Client: The target is a nucleotidyltransferase family protein from an unclassified Demequina.

Its sequence is: MLDWDEVRARIVALGMGLDDVILMGSGPMLAHGLVDRIGDVDLVARGAAWRHAALCGSSEAGARGDQVVRLHGSVEVFSGWFGRPADEVFATASRVDGILVGSLEEVLAFKLVLGRPKDLPHIAILREAIRRSGTSFS

The starting design, an 87-residue minibinder, is: MRYELEVERVENEEGERLLVTLFNEDDEVILIFFAKDAREAIREMRKAKRKAKSERERRAYEKAIEEIKRFEREGGNAATYVLEVER

Modelled complex:
């Protein structure tokens, strides 16, 4: 299980352009402090960053048509996200400590598509966080 | 005291499910589960009602059961219900 400093260090160590790599999966929850540790580093890369990842490991087709490269240190790099082109997830990204991270809404959306009971604790945390950030009631 | 119930049809890898989420007035999730259909959702809500930590919570679960029945009758993919419970 990895904390934010460990995750950030692994992303930086890959040597990919940080403007073309985005942290997805449970990573945005970690980046925003909603969880303390995560098990995997899931990245989406585009352009030269994707080509760099594909040179560092063997790419294979994922279940939803995205290409994936599995690297050391529990790092996985995807060419897209749940069948969507990489550029779409970058459109809503924010930067945390130099790392582009997907929005919490994007994390919630993919966890709902997965629909796994084991994700319910994260889904609850995400729903709470999104309501608090969007709740500015008079 | 306000609670909010969200009922949403979701398609996951195993098929269609209901995602049922109950929020308290501080926007904290106090109950969340997947259910195969409205009948299962009502059973899960009845279980929660038996374990309620307060009278307000118990009444919120009762109102949630009625709104789940309404959701089933009316059809649709998603609904949000405000549950007003006396203090």
């Amino acid at each position: 299980m990895l904390d934010w400093d460990e995750v950030r260090a692994r992303i930086v160590a890959l040597g990919m352009g940080l403007d073309d790599v985005i942290l997805m999966g449970s990573g945005p929850m970690l980046a925003h402090g909603l969880v303390d540790r995560i098990g995997d580093v899931d990245l989406v890369a585009r352009g030269a960053a994707w080509r760099h990842a594909a040179l560092c490991g063997s790419s294979e087709a994922g279940a939803r048509g995205d290409q994936v490269v599995r690297l050391h240190g529990s790092v996985e790099v995807f060419s897209g996200w749940f069948g969507r082109p990489a550029d779409e997830v970058f459109a809503t990204a924010s930067r945390v400590d130099g790392i582009l991270v997907g929005s919490l809404e994007e994390v919630l959306a993919f966890k709902l598509v997965l629909g796994r009971p084991k994700d319910l604790p994260h889904i609850a945390i995400l729903r709470e966080a999104i309501r608090r950030s969007g709740t500015s009631f008079s | 005291m306000r609670y909010e119930l969200e009922v949403e049809r979701v398609e996951n890898e195993e098929g269609e499910r209901l995602l049922v989420t109950l929020f308290n007035e501080d926007d904290e999730v106090i109950l969340i589960f997947f259910a195969k259909d409205a009948r299962e959702a009502i059973r899960e809500m009845r279980k929660a009602k038996r374990k309620a930590k307060s009278e307000r919570e118990r009444r919120a679960y009762e109102k949630a059961i009625e709104e789940i029945k309404r959701f089933e009758r009316e059809g649709g993919n998603a609904a949000t219900y405000v549950l007003e419970v006396e203090r």

Where on the target does it sit?

Consultant: On a mostly helical patch. The target's Leu120, Ile123 and Ala124 offer a nonpolar surface, with charged Arg127, Glu128 and Arg131 farther along, and a loop around Gly115 at the other end. The binder meets these with its strands and loops. Every binding effect and structure discussed here is a computed prediction rather than a measurement.

Client: What happens with E13Q/T21Y in the binder?

Consultant: Predicted affinity decreases. In the starting design, loop residue Glu13 forms a salt bridge with target Arg64, and Thr21, on the second strand, rests against target Arg127. The mutant cannot be placed reliably. Either the lost charge or the bulky ring could be responsible, and the starting design remains the baseline.

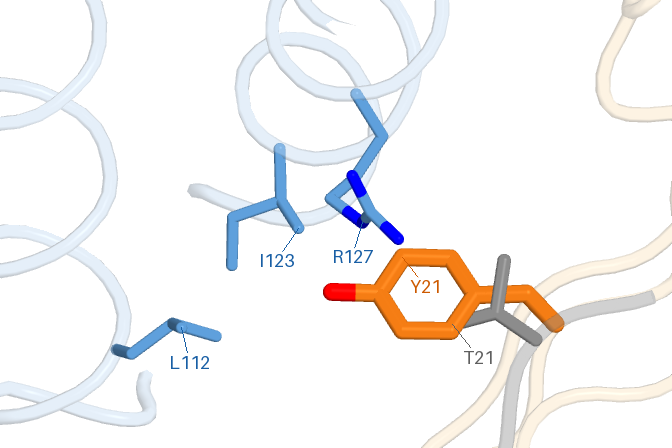
T21Y with target Leu112, Ile123 and Arg127, the old side chain in gray, the new in orange and the target's residues in blue. Each close-up shows one of several predicted models, with close polar atoms joined by dashes; only those that persist from model to model count as bonds in the text.

Client: And F33I, on the third strand?

Consultant: The predicted effect is negative. Binder Phe33 only grazes target Leu120, and isoleucine makes no lasting contact. So small a difference at the interface does not readily explain the result.

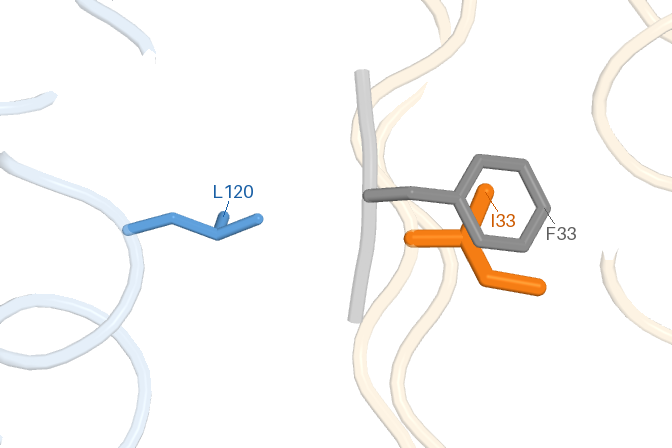
F33I beside target Leu120.

Client: How does E6D/D27R fare?

Consultant: It is predicted to be harmful. Binder Glu6, on the first strand, pairs with target Arg127 and Arg131, whereas the shorter aspartate reaches only Arg127. In a binder loop, Asp27 gives up its salt bridge to target Arg131 and puts a positive charge there instead. Both swaps plausibly suit these arginines less well, but their effects cannot be separated.

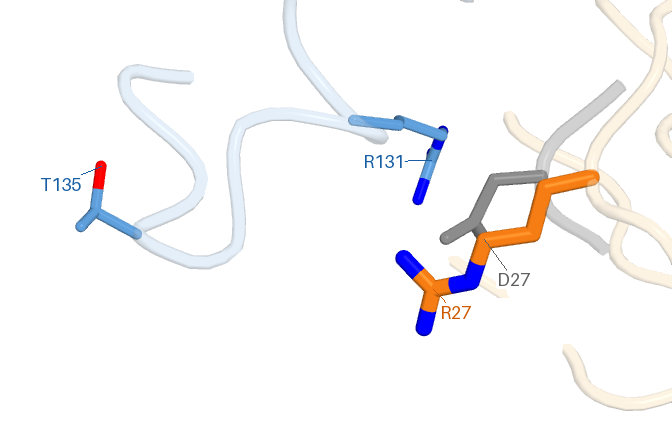
D27R with target Arg131 and Thr135.

Client: What about E4D/E28K?

Consultant: Predicted affinity increases, and this mutant becomes the baseline. On the first strand, Asp4 keeps the salt bridge that Glu4 makes with target Arg131 and also nestles against that residue. Binder Glu28 brushes target Glu128, while Lys28 lies near target Arg132, trading one like-charge neighbor for another. Elsewhere, binder Arg17 gains a hydrogen bond to the backbone of target Gly115, and binder Asn12 stops resting on that glycine. Neither swap can take the credit alone.

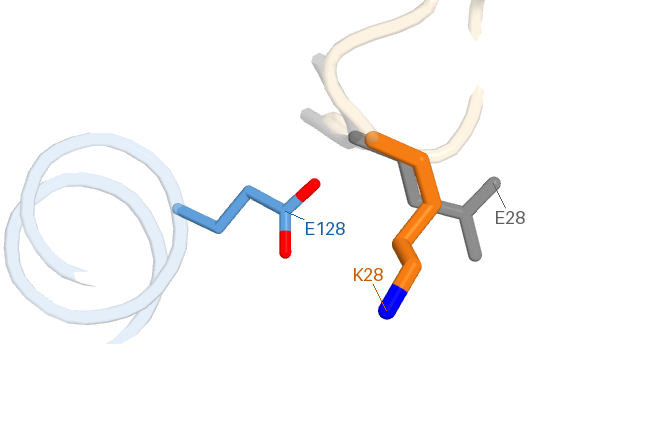
E28K beside target Glu128.

Client: What does V29G do to that baseline?

Consultant: The predicted effect is strongly negative. The binder's loop residue Val29 lies against target Ala124 and Glu128, with a backbone hydrogen bond to the latter. With glycine, no dependable binding arrangement emerges. Removing the side chain probably costs packing and loosens the loop.

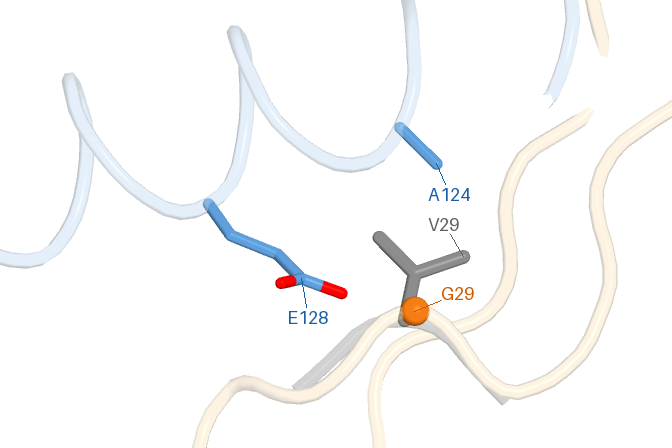
V29G with target Ala124 and Glu128.

Client: And E62Q, in the binder's second helix?

Consultant: It is predicted to be harmless, though no gain, so it is not kept. Neither glutamate nor glutamine steadily touches the target from there.

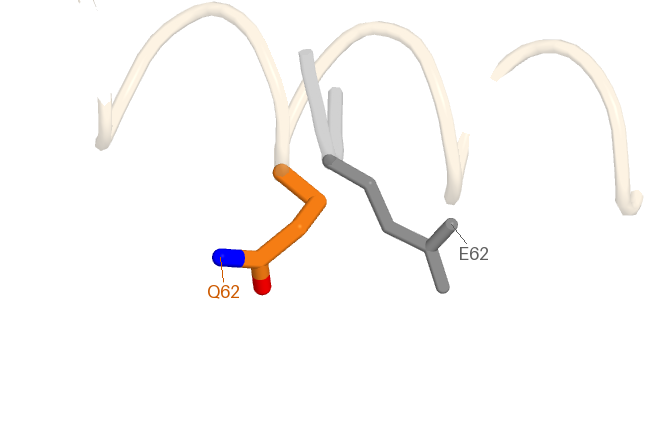
E62Q, with no target residue near enough to draw.

Client: What comes of R17G/F23P?

Consultant: Predicted affinity decreases sharply. Both positions are on the binder's second strand, where Arg17 touches and hydrogen-bonds to target Gly115, and Phe23 lies across target Arg127 and Arg131. The mutant's placement is uncertain. Besides removing those side chains, the swaps may damage the strand, since glycine is flexible and proline lacks the backbone hydrogen used in strand pairing.

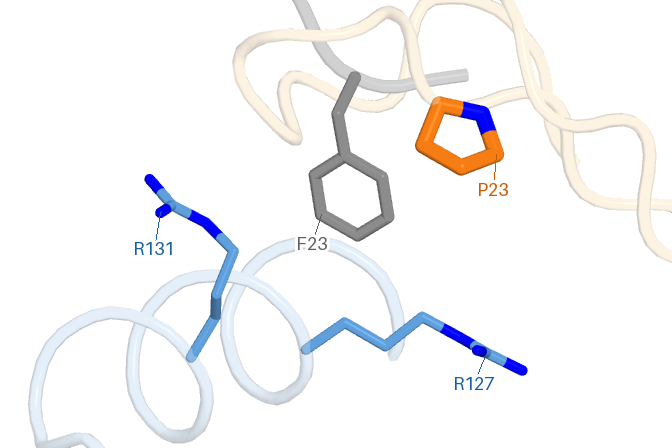
F23P with target Arg127 and Arg131.

Client: How about V29M/F33R?

Consultant: The pair is predicted to be very harmful, leaving no trustworthy model of the complex. A long methionine replaces the compact valine against target Ala124 and Glu128, and a charged arginine replaces the ring skimming target Leu120. Either could be a poor fit.

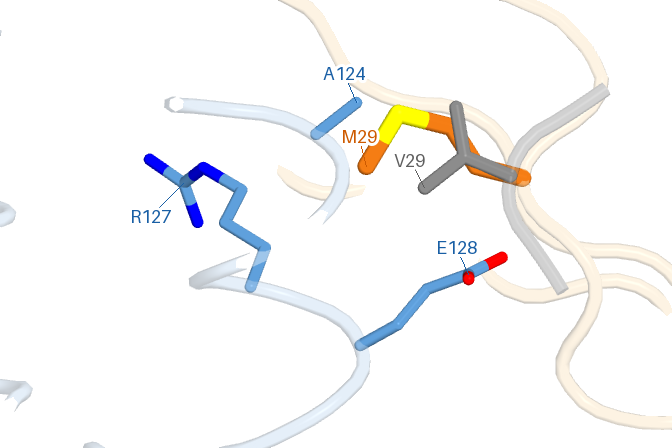
V29M with target Ala124, Arg127 and Glu128.

Client: What does T21Q do alone?

Consultant: It has a large negative predicted effect. Binder Thr21 sits against target Arg127, but the glutamine mutant finds no convincing position. Threonine is short, branched and well suited to strands, so a longer, floppier side chain may fit badly here.

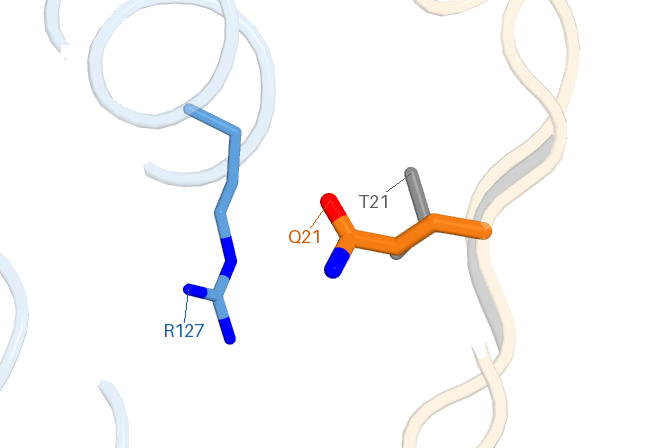
T21Q beside target Arg127.

Client: And I32N?

Consultant: Predicted affinity decreases greatly. From the third strand, binder Ile32 covers target Leu120, Ile123 and Ala124. The mutant's contacts cannot be assigned with confidence, but a polar amide is probably a poor partner for that nonpolar surface.

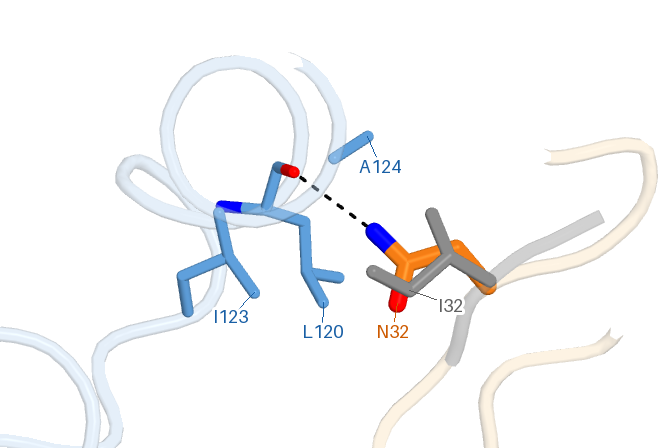
I32N with target Leu120, Ile123 and Ala124.

Client: What is the result for F23Y?

Consultant: The predicted effect is neutral, and the baseline keeps Phe23. Tyrosine lies against target Arg127 and Arg131 just as phenylalanine does. Aromatic rings pack well on arginine side chains, and the added hydroxyl appears to matter little.

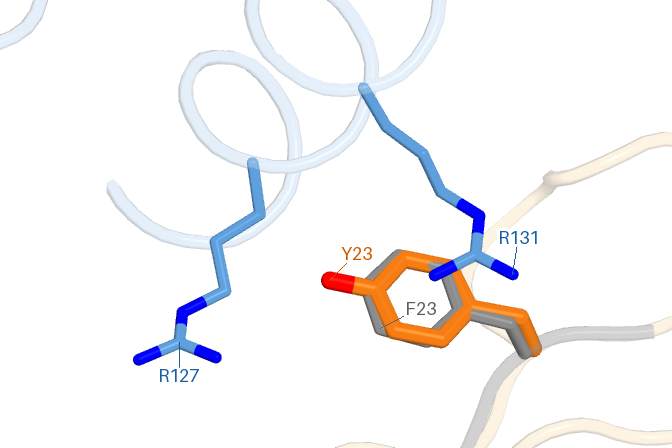
F23Y with target Arg127 and Arg131.

Client: And for F23E/V29D?

Consultant: That mutant is predicted to be highly harmful, and where it would sit is unclear. Glutamate might complement target Arg127 and Arg131 in charge, but it gives up the ring that rests on them. Aspartate puts a negative charge where valine meets target Ala124 and Glu128. Lost packing and repulsion are both plausible causes.

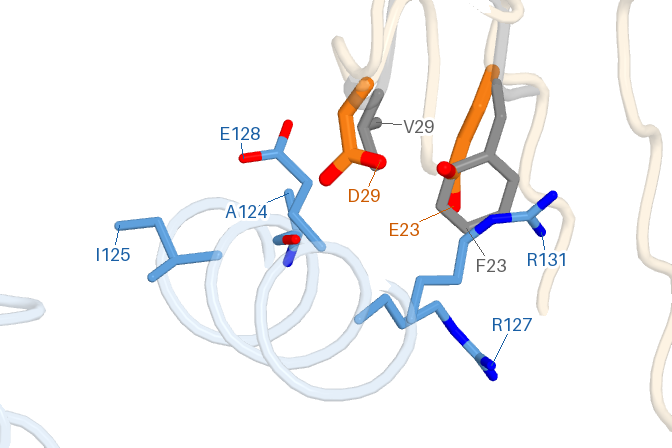
F23E/V29D laid onto the earlier design's pose, with target Ala124, Ile125, Arg127, Glu128 and Arg131.

Client: What happens with R17K?

Consultant: Predicted affinity is about unchanged, so Arg17 stays in the binder. Lysine preserves the hydrogen bond to the backbone of target Gly115 without arginine's packing there, which suggests that this packing adds little.

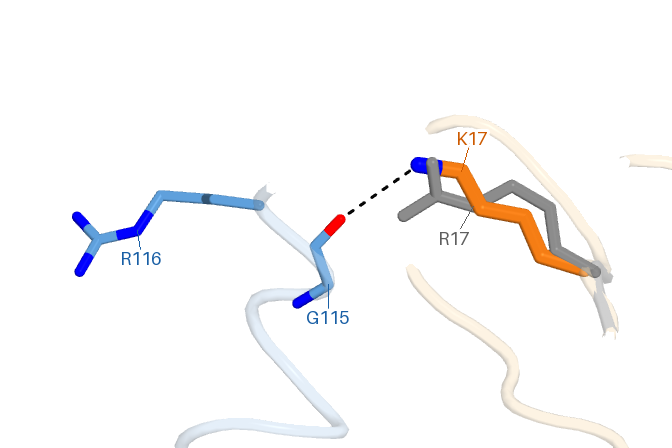
R17K with target Gly115 and Arg116.

Client: How does L19V/F34A do?

Consultant: The predicted effect is strongly negative. Binder Phe34, on the third strand, spreads over target Gly115, Leu120 and Ile123, while alanine scarcely reaches Leu120. On the second strand, Leu19 lightly touches target Leu112, Leu120, Ile123 and Arg127, and valine settles on Leu112 alone. Both swaps shrink nonpolar side chains, probably leaving this surface poorly covered, though their shares are unknown.

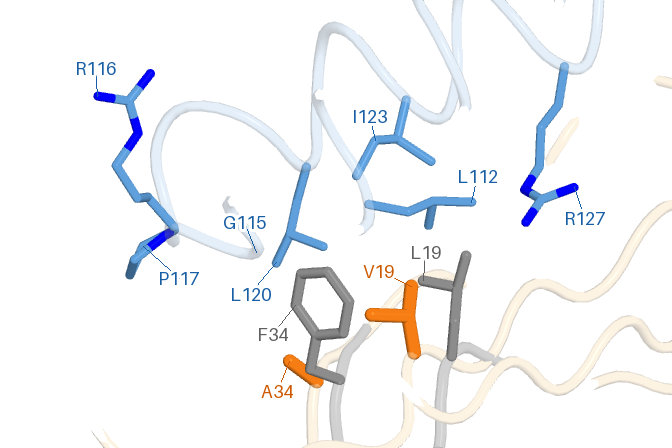
L19V/F34A with target Leu112, Gly115, Leu120, Ile123 and neighboring residues.

Client: What about N12T?

Consultant: Predicted affinity increases greatly, making this mutant the baseline. In its loop, binder Asn12 touches target Val113 and hydrogen-bonds to the backbone of target Leu114. Threonine rests on target Gly115 instead. Next door, binder Glu13 now packs against target Val113 and forms a backbone-to-backbone hydrogen bond with it, while binder Arg17 loses its bond to Gly115. The branched threonine may seat the loop so that the backbones can pair.

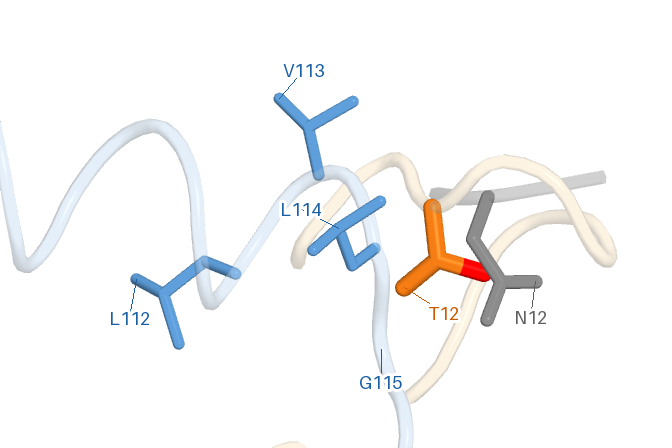
N12T with target Leu112, Val113, Leu114 and Gly115.

Client: And E14G, in the same loop?

Consultant: It is predicted to be harmless but is not carried forward. Binder position 14 makes no persistent target contact before or after, despite lying next to residues that do.

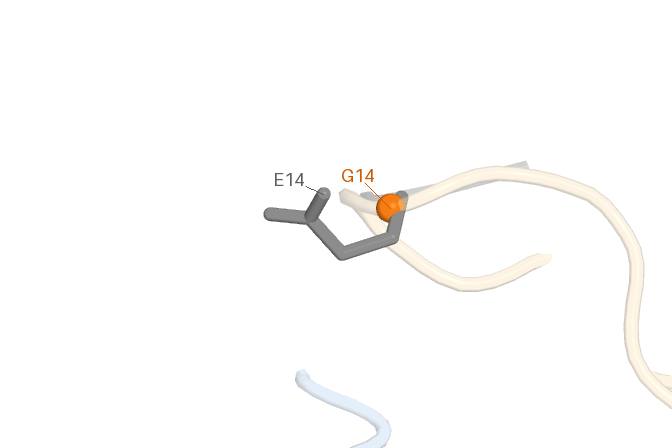
E14G, with no target residue close enough to show.

Client: What does T21Q do on this baseline?

Consultant: Predicted affinity again decreases steeply. Here binder Thr21 hydrogen-bonds to target Arg127, whereas glutamine merely leans on it. Binder Glu6 also loses its salbridge to that arginine, and binder Phe34 loses contact with target Leu112. The longer side chain seems to disturb the fit beyond its own position.

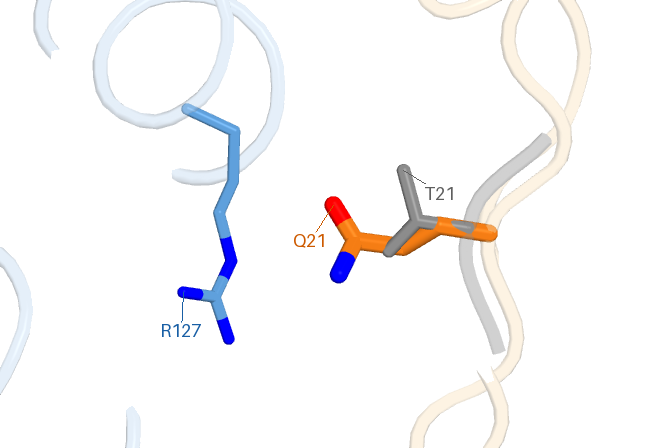
T21Q next to target Arg127.

Client: How about D27E/F33V?

Consultant: The predicted effect is negative. Binder Glu27 retains the salt bridge to target Arg131 but lacks aspartate's packing against it. Binder Val33 grazes target Leu120 much as phenylalanine does. The result echoes F33I, but these contacts do not establish which swap is responsible.

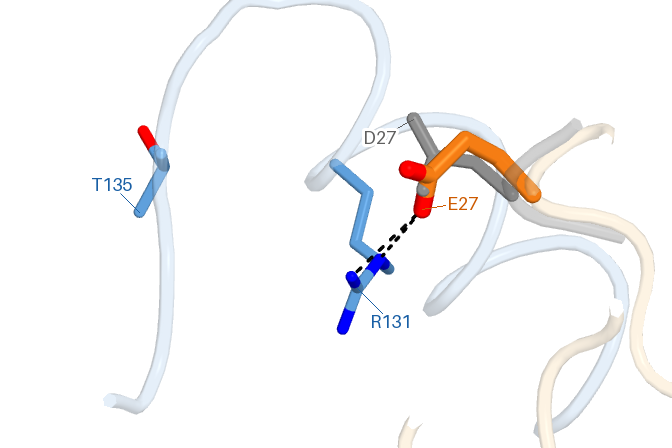
D27E with target Arg131 and Thr135.

Client: And D27N/V82T?

Consultant: Predicted affinity stays about level, and the baseline stands. Binder Asn27 replaces the salt bridge and packing on target Arg131 with a hydrogen bond, and binder Arg2 now lies near that same positive charge. Position 82, on the binder's fourth strand, has no steady target contact either way. A negative charge at binder position 27 thus appears dispensable.

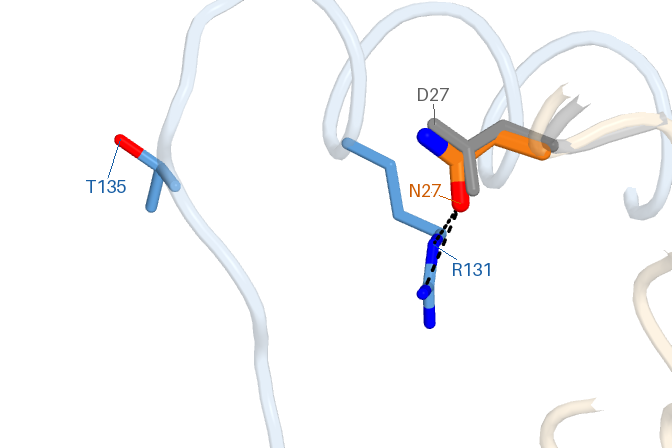
D27N with target Arg131 and Thr135.

Client: Which design comes out best overall?

Consultant: The one carrying E4D/N12T/E28K. Its predicted affinity is far above that of the starting design, and its interface is modelled with confidence.

Its sequence is: MRYDLEVERVETEEGERLLVTLFNEDDKVILIFFAKDAREAIREMRKAKRKAKSERERRAYEKAIEEIKRFEREGGNAATYVLEVER

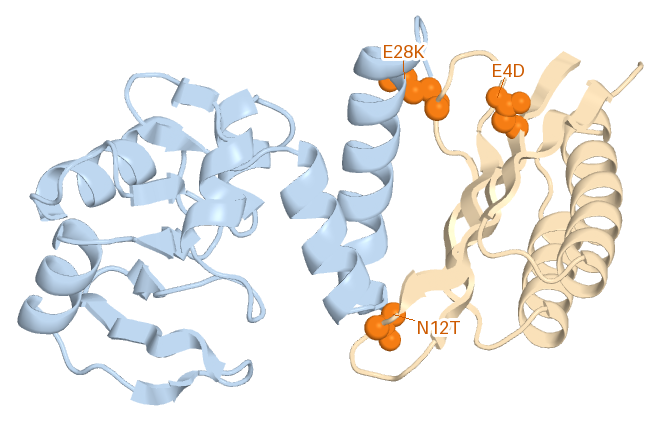
The whole final complex, with the target in pale blue, the binder in pale orange and the E4D/N12T/E28K side chains as orange spheres.

Client: So what does this target want from a binder?

Consultant: The predictions favor a nonpolar center, with binder Ile32 and Phe34 covering the target surface around Leu120 and Ile123, and a compact Val29 against target Ala124 and Glu128. Around target Arg127 and Arg131, they favor a short threonine at binder position 21, an aromatic ring at 23, either phenylalanine or tyrosine, and the acids Asp4 and Glu6. Aspartate or asparagine serves at binder position 27. At the target's Val113 to Gly115, they favor binder Thr12, with the backbone of Glu13 paired to the target's.

They argue against glutamine at binder position 21, asparagine at 32, glycine at 29 and replacing Phe33, however little it touches the target. With less certainty, because those swaps come in pairs, they also discourage losing the ring at 23 or 34, shortening Glu6, and putting arginine at 27 opposite target Arg131.